Side-chain edits to a minibinder against a PadR family regulator

A phenylalanine sits where the target's last helix gives way to a proline-rich tail, and the binding site spreads out on either side of it. The target was a PadR family transcriptional regulator from Solirubrobacter, possibly one domain of the full protein, and the binder was a 90-residue, three-helix design. All structures and effects on binding described here came from computation, not experiment.

Target sequence: MRLSLQTLKLLNAFLEAPSEPRYGLELMGHTGLKSGTIYPALHRLESEGWLRSWSEELDASEAGRPPRRLYELTPNGTAAALAAVEPFRAPPPVVLKPRPA

Starting binder sequence: SDVYNDPNFIEFMRWIKITKKQIKEAEKRGSDVDKENLKAIIKQLKKELKKKQKLLKKVKDEKDLAKMVKFMIKMIKKYLKKAKKALAKI

The binder's first two helices ran along the target's tail, from Arg89 to Pro100. The binder's third helix and nearby loops met the target's Phe88 and N-terminal residues. Each variant was built on the current lead, the best design so far, and compared with it.

The first variant had glutamate in place of Trp15 and asparagine in place of Asp64. From helix 1, Trp15 had lain against the target's Ala90, Pro91 and Pro93, while Asp64 in helix 3 had touched its Leu5. The variant was dropped, with far weaker predicted binding. Asn64 still met Leu5, but Glu15 reached only Ala90, and neighboring binder residues lost contacts with the tail. Proline rings pair well with aromatic faces, so losing the tryptophan was the likelier cause, although the edits were not separated.

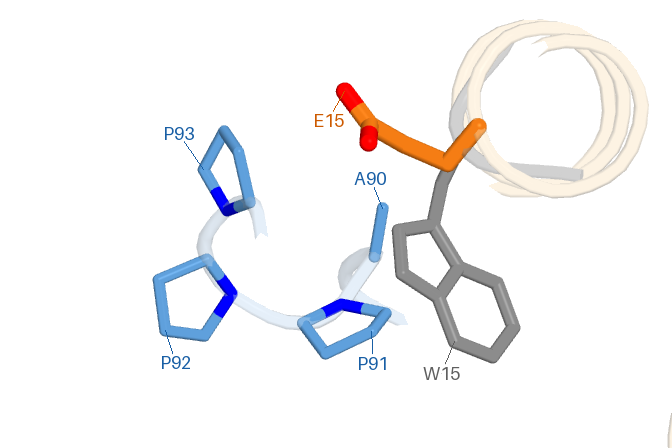
Glutamate in place of Trp15 beside the target's Ala90 to Pro93, with the old side chain gray, the new one orange and target residues blue. In every panel, a dashed line is a polar contact in that particular model; the text goes by what most predictions agree on, which may be fewer bonds.

Next came glutamine in place of Glu48, a helix 2 residue resting on the target's Pro91. This binder was predicted to engage the target about as tightly as the current lead, which stayed. Gln48 kept the contact, suggesting that the side chain's shape mattered more than its charge. The salt bridge from the binder's Glu11 to the target's Arg89 disappeared at no evident cost.

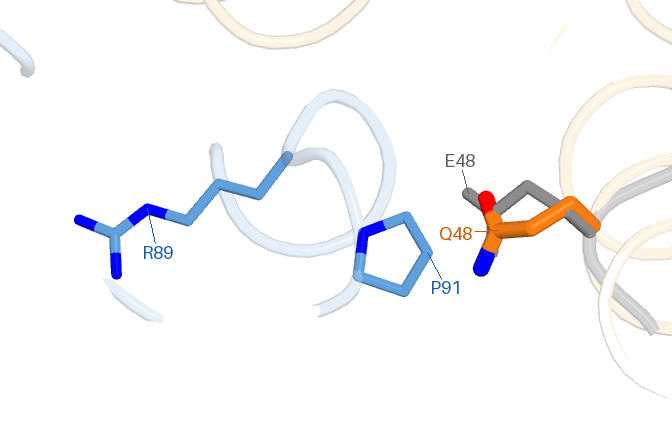
Glutamine in place of Glu48, with the target's Arg89 and Pro91.

Phenylalanine in place of Asp2 was paired with alanine in place of Asp64. Asp2, in the opening loop, had touched the target's Lys9 and hydrogen-bonded to it through the binder's backbone, and Asp64 had met the target's Leu5. For modelled binding the pair was neutral, and it was not kept. Phe2 only grazed Lys9, while Ala64 still reached Leu5. Neither aspartate appeared essential.

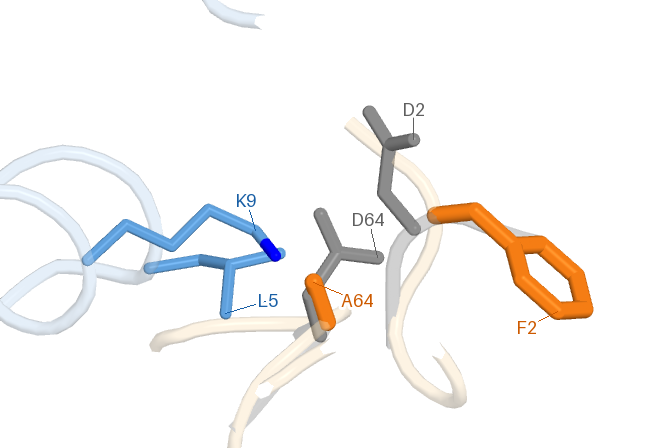
Phenylalanine in place of Asp2 and alanine in place of Asp64, with the target's Leu5 and Lys9.

Two loop edits followed, aspartate in place of Ser31 and glutamine in place of Glu62. Ser31 had brushed the target's Arg99, while Glu62 had formed a salt bridge with its Arg2 and touched its Leu3 and Ser4. The variant was expected to bind about as well as the current lead and was set aside. Asp31 found no stable partner and Gln62 retained only Leu3, so the salt bridge seemed dispensable.

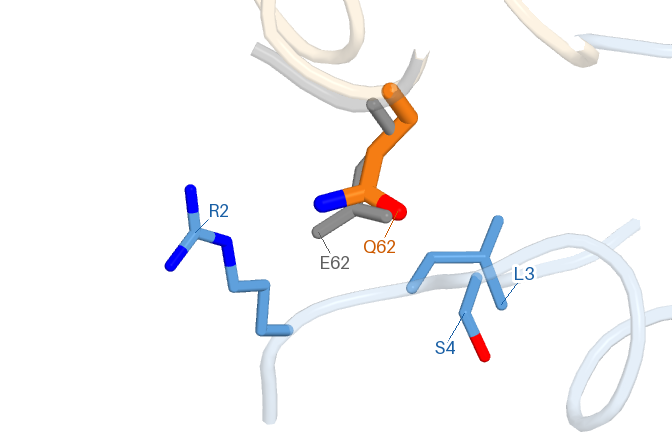
Glutamine in place of Glu62, with the target's Arg2, Leu3 and Ser4.

Lysine was then tried in place of Arg29, which lay in helix 1 against the target's Arg99, putting like charges close together. The prediction showed neither gain nor loss, and arginine stayed. Lys29 also rested on Arg99. Since it preserved both a long side chain and a positive charge, the edit probably changed little.

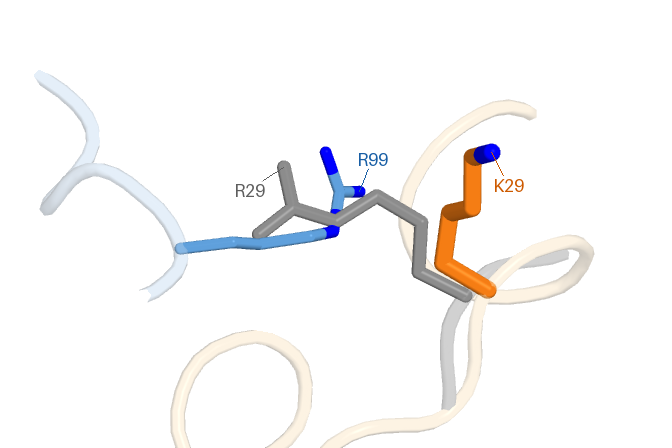
Lysine in place of Arg29, with the target's Arg99.

Another variant carried methionine in place of Glu11 and isoleucine in place of Gln44. Glu11, in helix 1, had paired with the target's Arg89 and touched its Ala90. Gln44, in helix 2, had contacted the target's Pro91 and Val94 and hydrogen-bonded to the backbone of Pro92. This binder was predicted to hold the target less tightly and was discarded. Met11 scarcely reached Ala90, and Ile44 kept only Val94. An extended tail exposes backbone groups that hydrocarbon side chains cannot hydrogen-bond with, which may explain the loss, though either edit could have contributed.

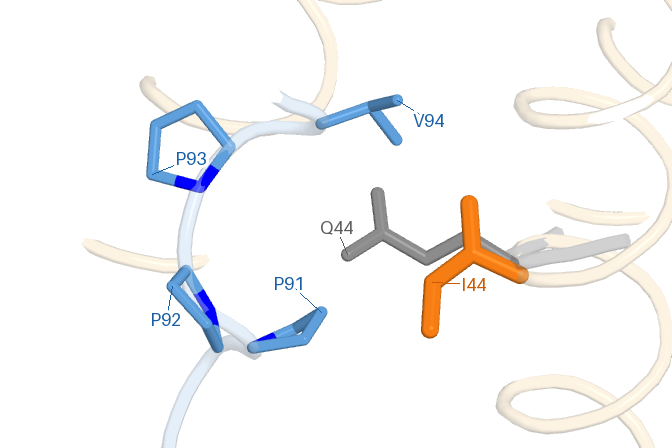
Isoleucine in place of Gln44, with the target's Pro91 to Val94.

Methionine in place of Asp6 came with phenylalanine in place of Val59. Asp6, in the opening loop, had only skimmed the target's Leu5, Leu8, Lys9 and Asn12, and Val59 in helix 2 had grazed its Phe88. The pair was detrimental to computed binding and was rejected. Met6 settled against Leu5, Leu8 and Lys9, and Phe59 against the target's Leu3 and Phe88. However, the binder's Asp2, Asn5 and Lys51 lost hydrogen bonds to the target, so the added bulk may have disturbed the surrounding fit.

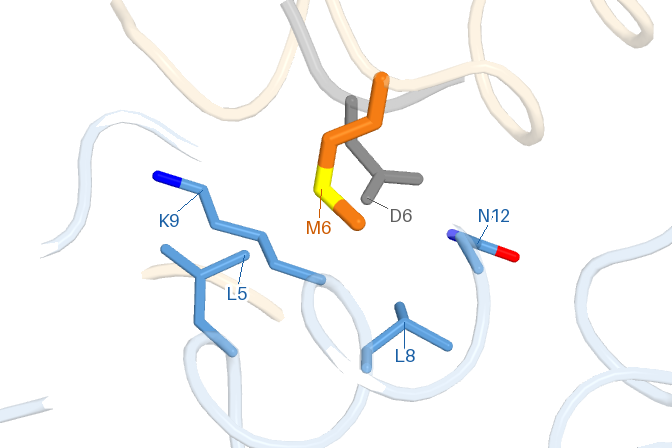
Methionine in place of Asp6, with the target's Leu5, Leu8, Lys9 and Asn12.

Glutamine in place of Glu62 was then tested alone, at the loop position that had met the target's Arg2, Leu3 and Ser4. The variant was expected to match the current lead in binding and was not adopted. Gln62 made only glancing contact with those residues. This supported the inference that the salt bridge at the target's N-terminus contributed little.

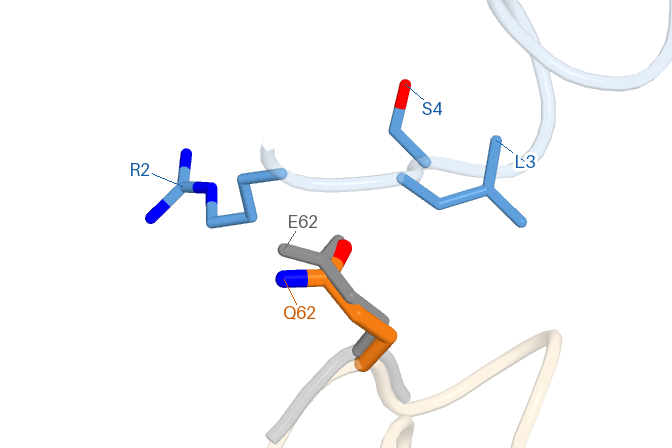
Glutamine in place of Glu62, beside the target's Arg2, Leu3 and Ser4.

Helix 2 next received valine in place of Ile41 and tryptophan in place of Leu55. Ile41 had rested on the target's Val94, and Leu55 on its Pro87 and Phe88. The variant was dropped because its predicted binding was far worse. Both new residues kept the same partners, though the binder lost polar contacts with the target's Lys9 and Arg89. Tryptophan may have crowded the space beside Phe88, or valine may have covered Val94 less well.

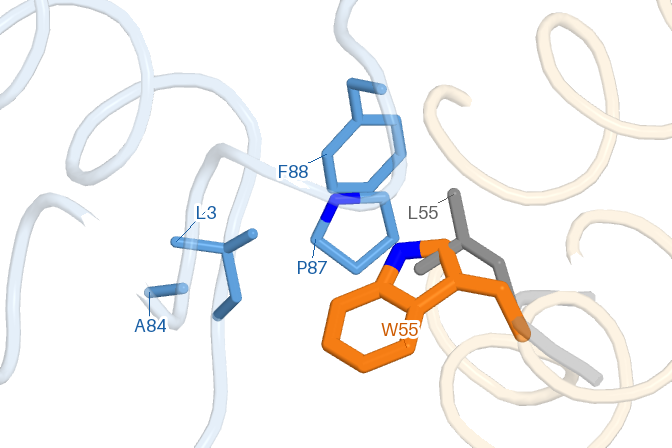
Tryptophan in place of Leu55, with the target's Leu3, Ala84, Pro87 and Phe88.

In helix 1, tyrosine in place of Trp15 was combined with tyrosine in place of Arg29. Trp15 had covered the target's Ala90, Pro91 and Pro93, and Arg29 had faced its Arg99. This binder was predicted to engage the target more tightly and became the current lead. Both tyrosines kept their predecessors' partners, and the binder's Lys52 gained a hydrogen bond to the backbone of the target's Arg89. A smaller aromatic ring may have suited the prolines, or removing a positive charge near Arg99 may have helped. The variant could not distinguish these explanations.

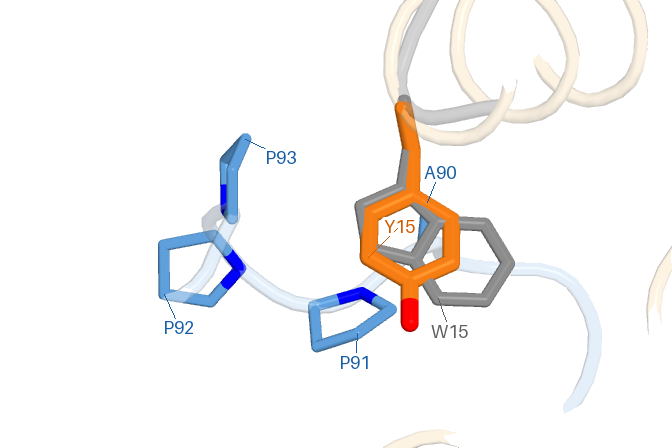
Tyrosine in place of Trp15, with the target's Ala90 to Pro93.

On that background came methionine in place of Asn8 and phenylalanine in place of Leu55. Asn8, in helix 1, had touched the target's Phe88, and Leu55 had met its Pro87 and Phe88. Together the edits were detrimental to predicted binding and were left behind. Met8 spread across the target's Leu8, Asn12, Phe88 and Arg89. Phe55 kept leucine's partners, but the binder's nearby Lys51 lost its hydrogen bond to the target's Glu86 backbone. Crowding at position 55 was again plausible, though not isolated.

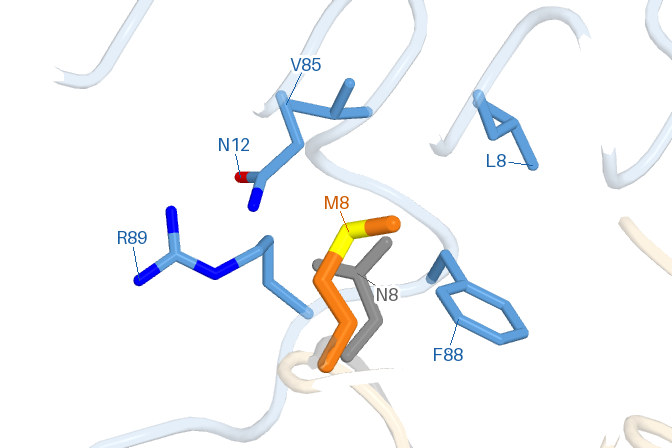
Methionine in place of Asn8, with the target's Leu8, Asn12, Val85, Phe88 and Arg89.

Valine was tried in place of Phe12, a helix 1 residue that had barely reached the target's Ala90. The variant was expected to bind as well as the current lead, so phenylalanine remained. Val12 made fuller contact with Ala90, while the binder's distant Glu62 let go of the target's Arg2 and Leu3. The interface apparently did not depend on a ring at position 12.

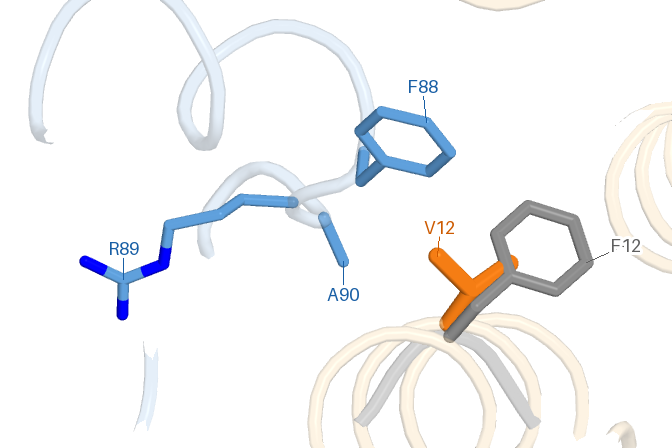
Valine in place of Phe12, with the target's Phe88, Arg89 and Ala90.

The next edit put tyrosine in place of Asn8, whose contact had been with the target's Phe88. The variant was a keeper, with better predicted binding, and became the current lead. Tyr8 lay against the target's Leu8, Asn12, Val85, Phe88 and Arg89 and hydrogen-bonded to Asn12, spanning the target's first and last helices. A broad ring with a polar tip probably suited this partly hydrophobic, partly polar patch. Methionine had reached much of the same surface without the hydrogen bond, but its companion edit prevented a clean comparison.

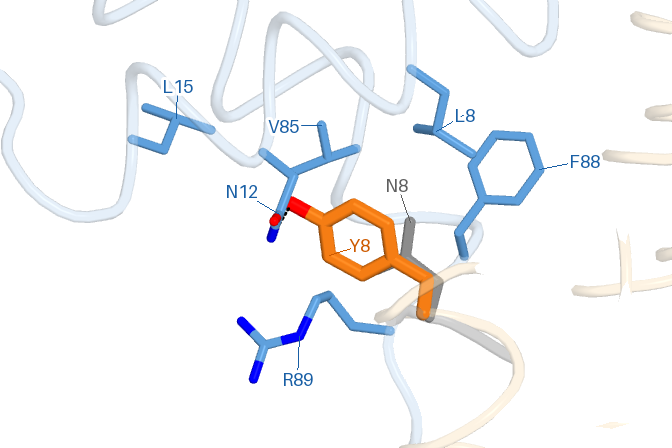
Tyrosine in place of Asn8, with the target's Leu8, Asn12, Leu15, Val85, Phe88 and Arg89.

Proline was then put in place of Leu55, which had lain on the target's Pro87 and Phe88. This binder was modelled to engage the target less tightly and was not retained. Pro55 touched Pro87 but no longer Phe88. Proline is short and lacks the backbone hydrogen that a helix needs, so both lost packing and a distorted helix 2 were plausible causes.

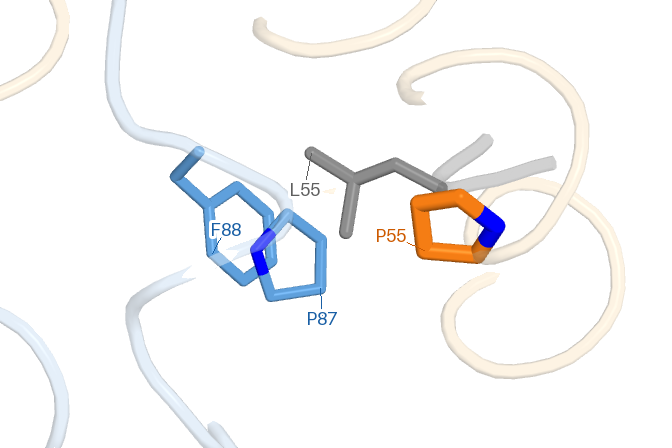
Proline in place of Leu55, with the target's Pro87 and Phe88.

Threonine in place of Val59 accompanied tyrosine in place of Met68. Val59 had grazed the target's Phe88, and Met68 had pressed against it from helix 3. The pair was highly detrimental to predicted binding and was rejected. Thr59 still only grazed Phe88, while Tyr68 touched both Phe88 and the target's Leu5. The binder's Asn5 and Asp6 lost their polar links to the target's Lys9. A rigid ring may have fitted worse than flexible methionine, or threonine's hydroxyl may have been unwelcome in nonpolar surroundings.

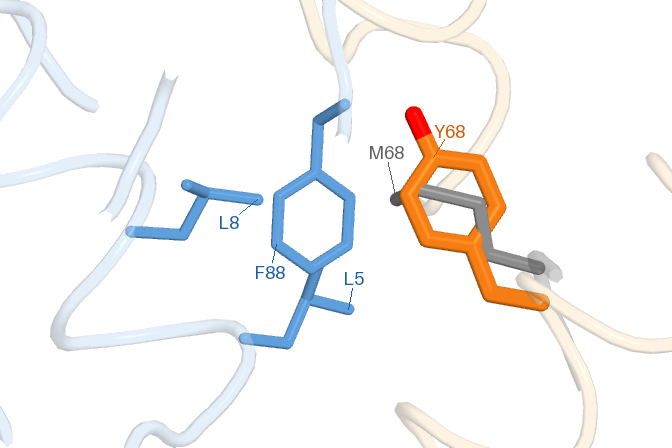
Tyrosine in place of Met68, with the target's Leu5, Leu8 and Phe88.

Aspartate was tried in place of Tyr29, which had rested on the target's Arg99. The variant was expected to bind about as well as the current lead and was passed over. Asp29 and the binder's Glu25 both formed salt bridges with Arg99. Exposed charges are already well solvated by water, which may be why pairing them brought no advantage.

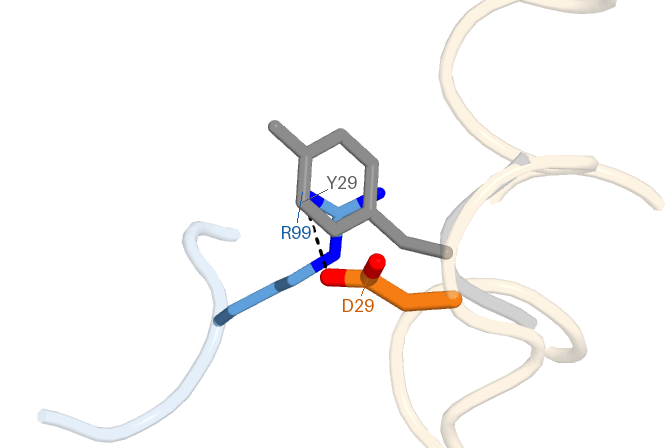
Aspartate in place of Tyr29, with the target's Arg99.

Phenylalanine in place of Tyr29 removed just the hydroxyl from the ring lying on the target's Arg99. Computed binding showed no real gain or loss, and tyrosine stayed. Phe29 kept the contact. This position's tolerance hinted that Tyr15 had mattered more in the earlier double tyrosine variant, although Tyr15 was never tested alone.

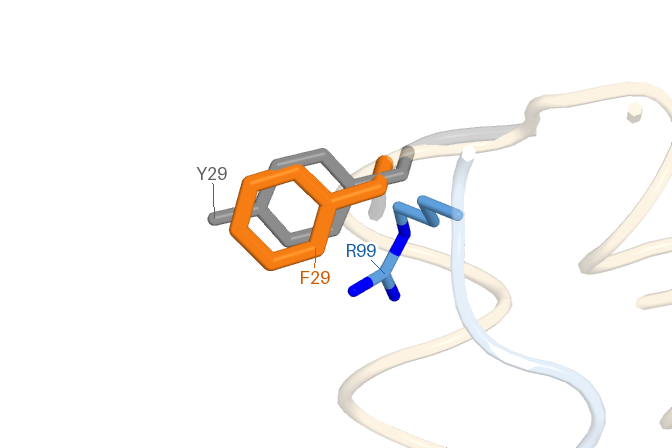
Phenylalanine in place of Tyr29, with the target's Arg99.

In the opening loop, tryptophan went in place of Asp2, whose backbone had hydrogen-bonded to the target's Lys9. This binder was predicted to engage the target as tightly as the current lead and did not replace it. Trp2 kept that bond and lay across the target's Leu5, Gln6, Lys9 and Leu33, while the binder's Asn5 lost its bond to Lys9. Extra contact from a probably mobile chain end seemed to be worth little.

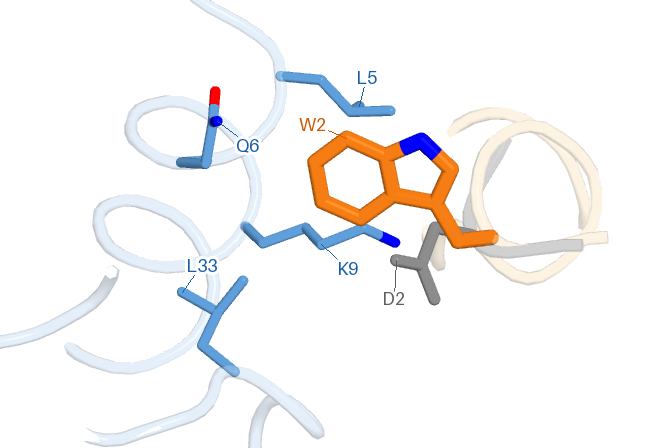
Tryptophan in place of Asp2, with the target's Leu5, Gln6, Lys9 and Leu33.

Asparagine was tried in place of Lys21, a helix 1 residue with no lasting target contact. The edit was neutral for predicted binding and was not carried forward. Asn21 likewise found no partner, which probably explained the lack of effect.

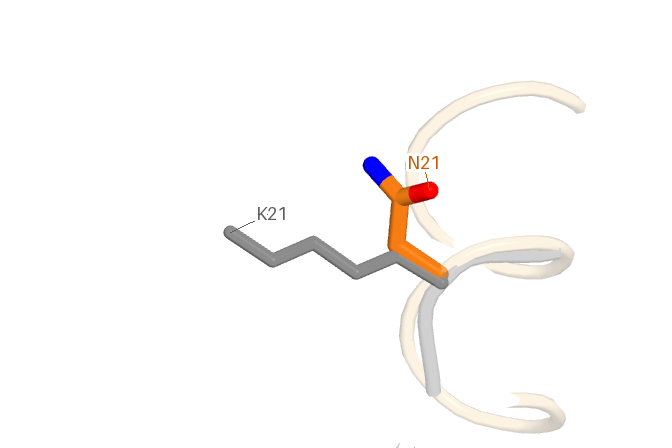
Asparagine in place of Lys21, with no target residue near enough to be drawn.

The best design overall carried tyrosine in place of each of Asn8, Trp15 and Arg29. It was predicted to bind far better than the starting design, with a confidently modelled interface.

Final binder sequence: SDVYNDPYFIEFMRYIKITKKQIKEAEKYGSDVDKENLKAIIKQLKKELKKKQKLLKKVKDEKDLAKMVKFMIKMIKKYLKKAKKALAKI

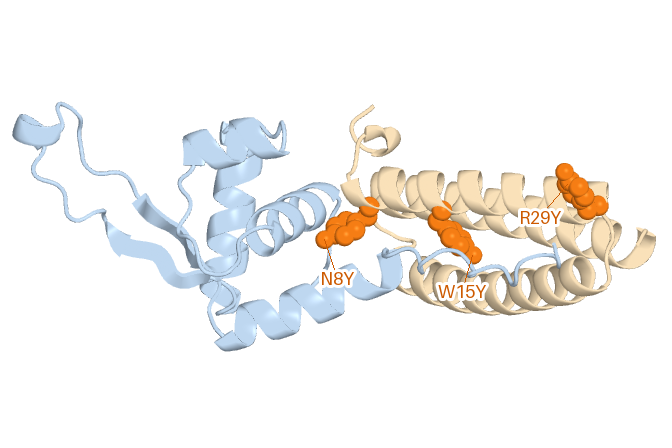
The final complex, with the target pale blue, the binder pale orange and the side chains that differ from the start as orange spheres.

The predictions favored a binder that fitted closely around the target's Phe88 and along the prolines beyond it. The clearest preference was for tyrosine at binder position 8, packing on Phe88 and its neighbors while hydrogen-bonding to the target's Asn12. The binder's Leu55, Leu65 and Met68 completed the contact with Phe88 using nonpolar, nonaromatic side chains. Along the tail, the favored arrangement had an aromatic ring at binder position 15 over the prolines and Ile41 against the target's Val94. The binder's polar Gln22, Asn37, Gln44, Lys51 and Lys52 hydrogen-bonded to the target's backbone, though none was edited alone.

The predictions argued against proline at binder position 55. With less certainty, because these edits came in pairs, they also disfavored aromatic rings at 55, 59 and 68, an acid at 15, and hydrophobic replacements at 11 and 44. Binder positions 2, 12, 21, 29, 48 and 62 tolerated the changes tried, and neither extra salt bridges nor extra contact at the edges of the site improved predicted binding.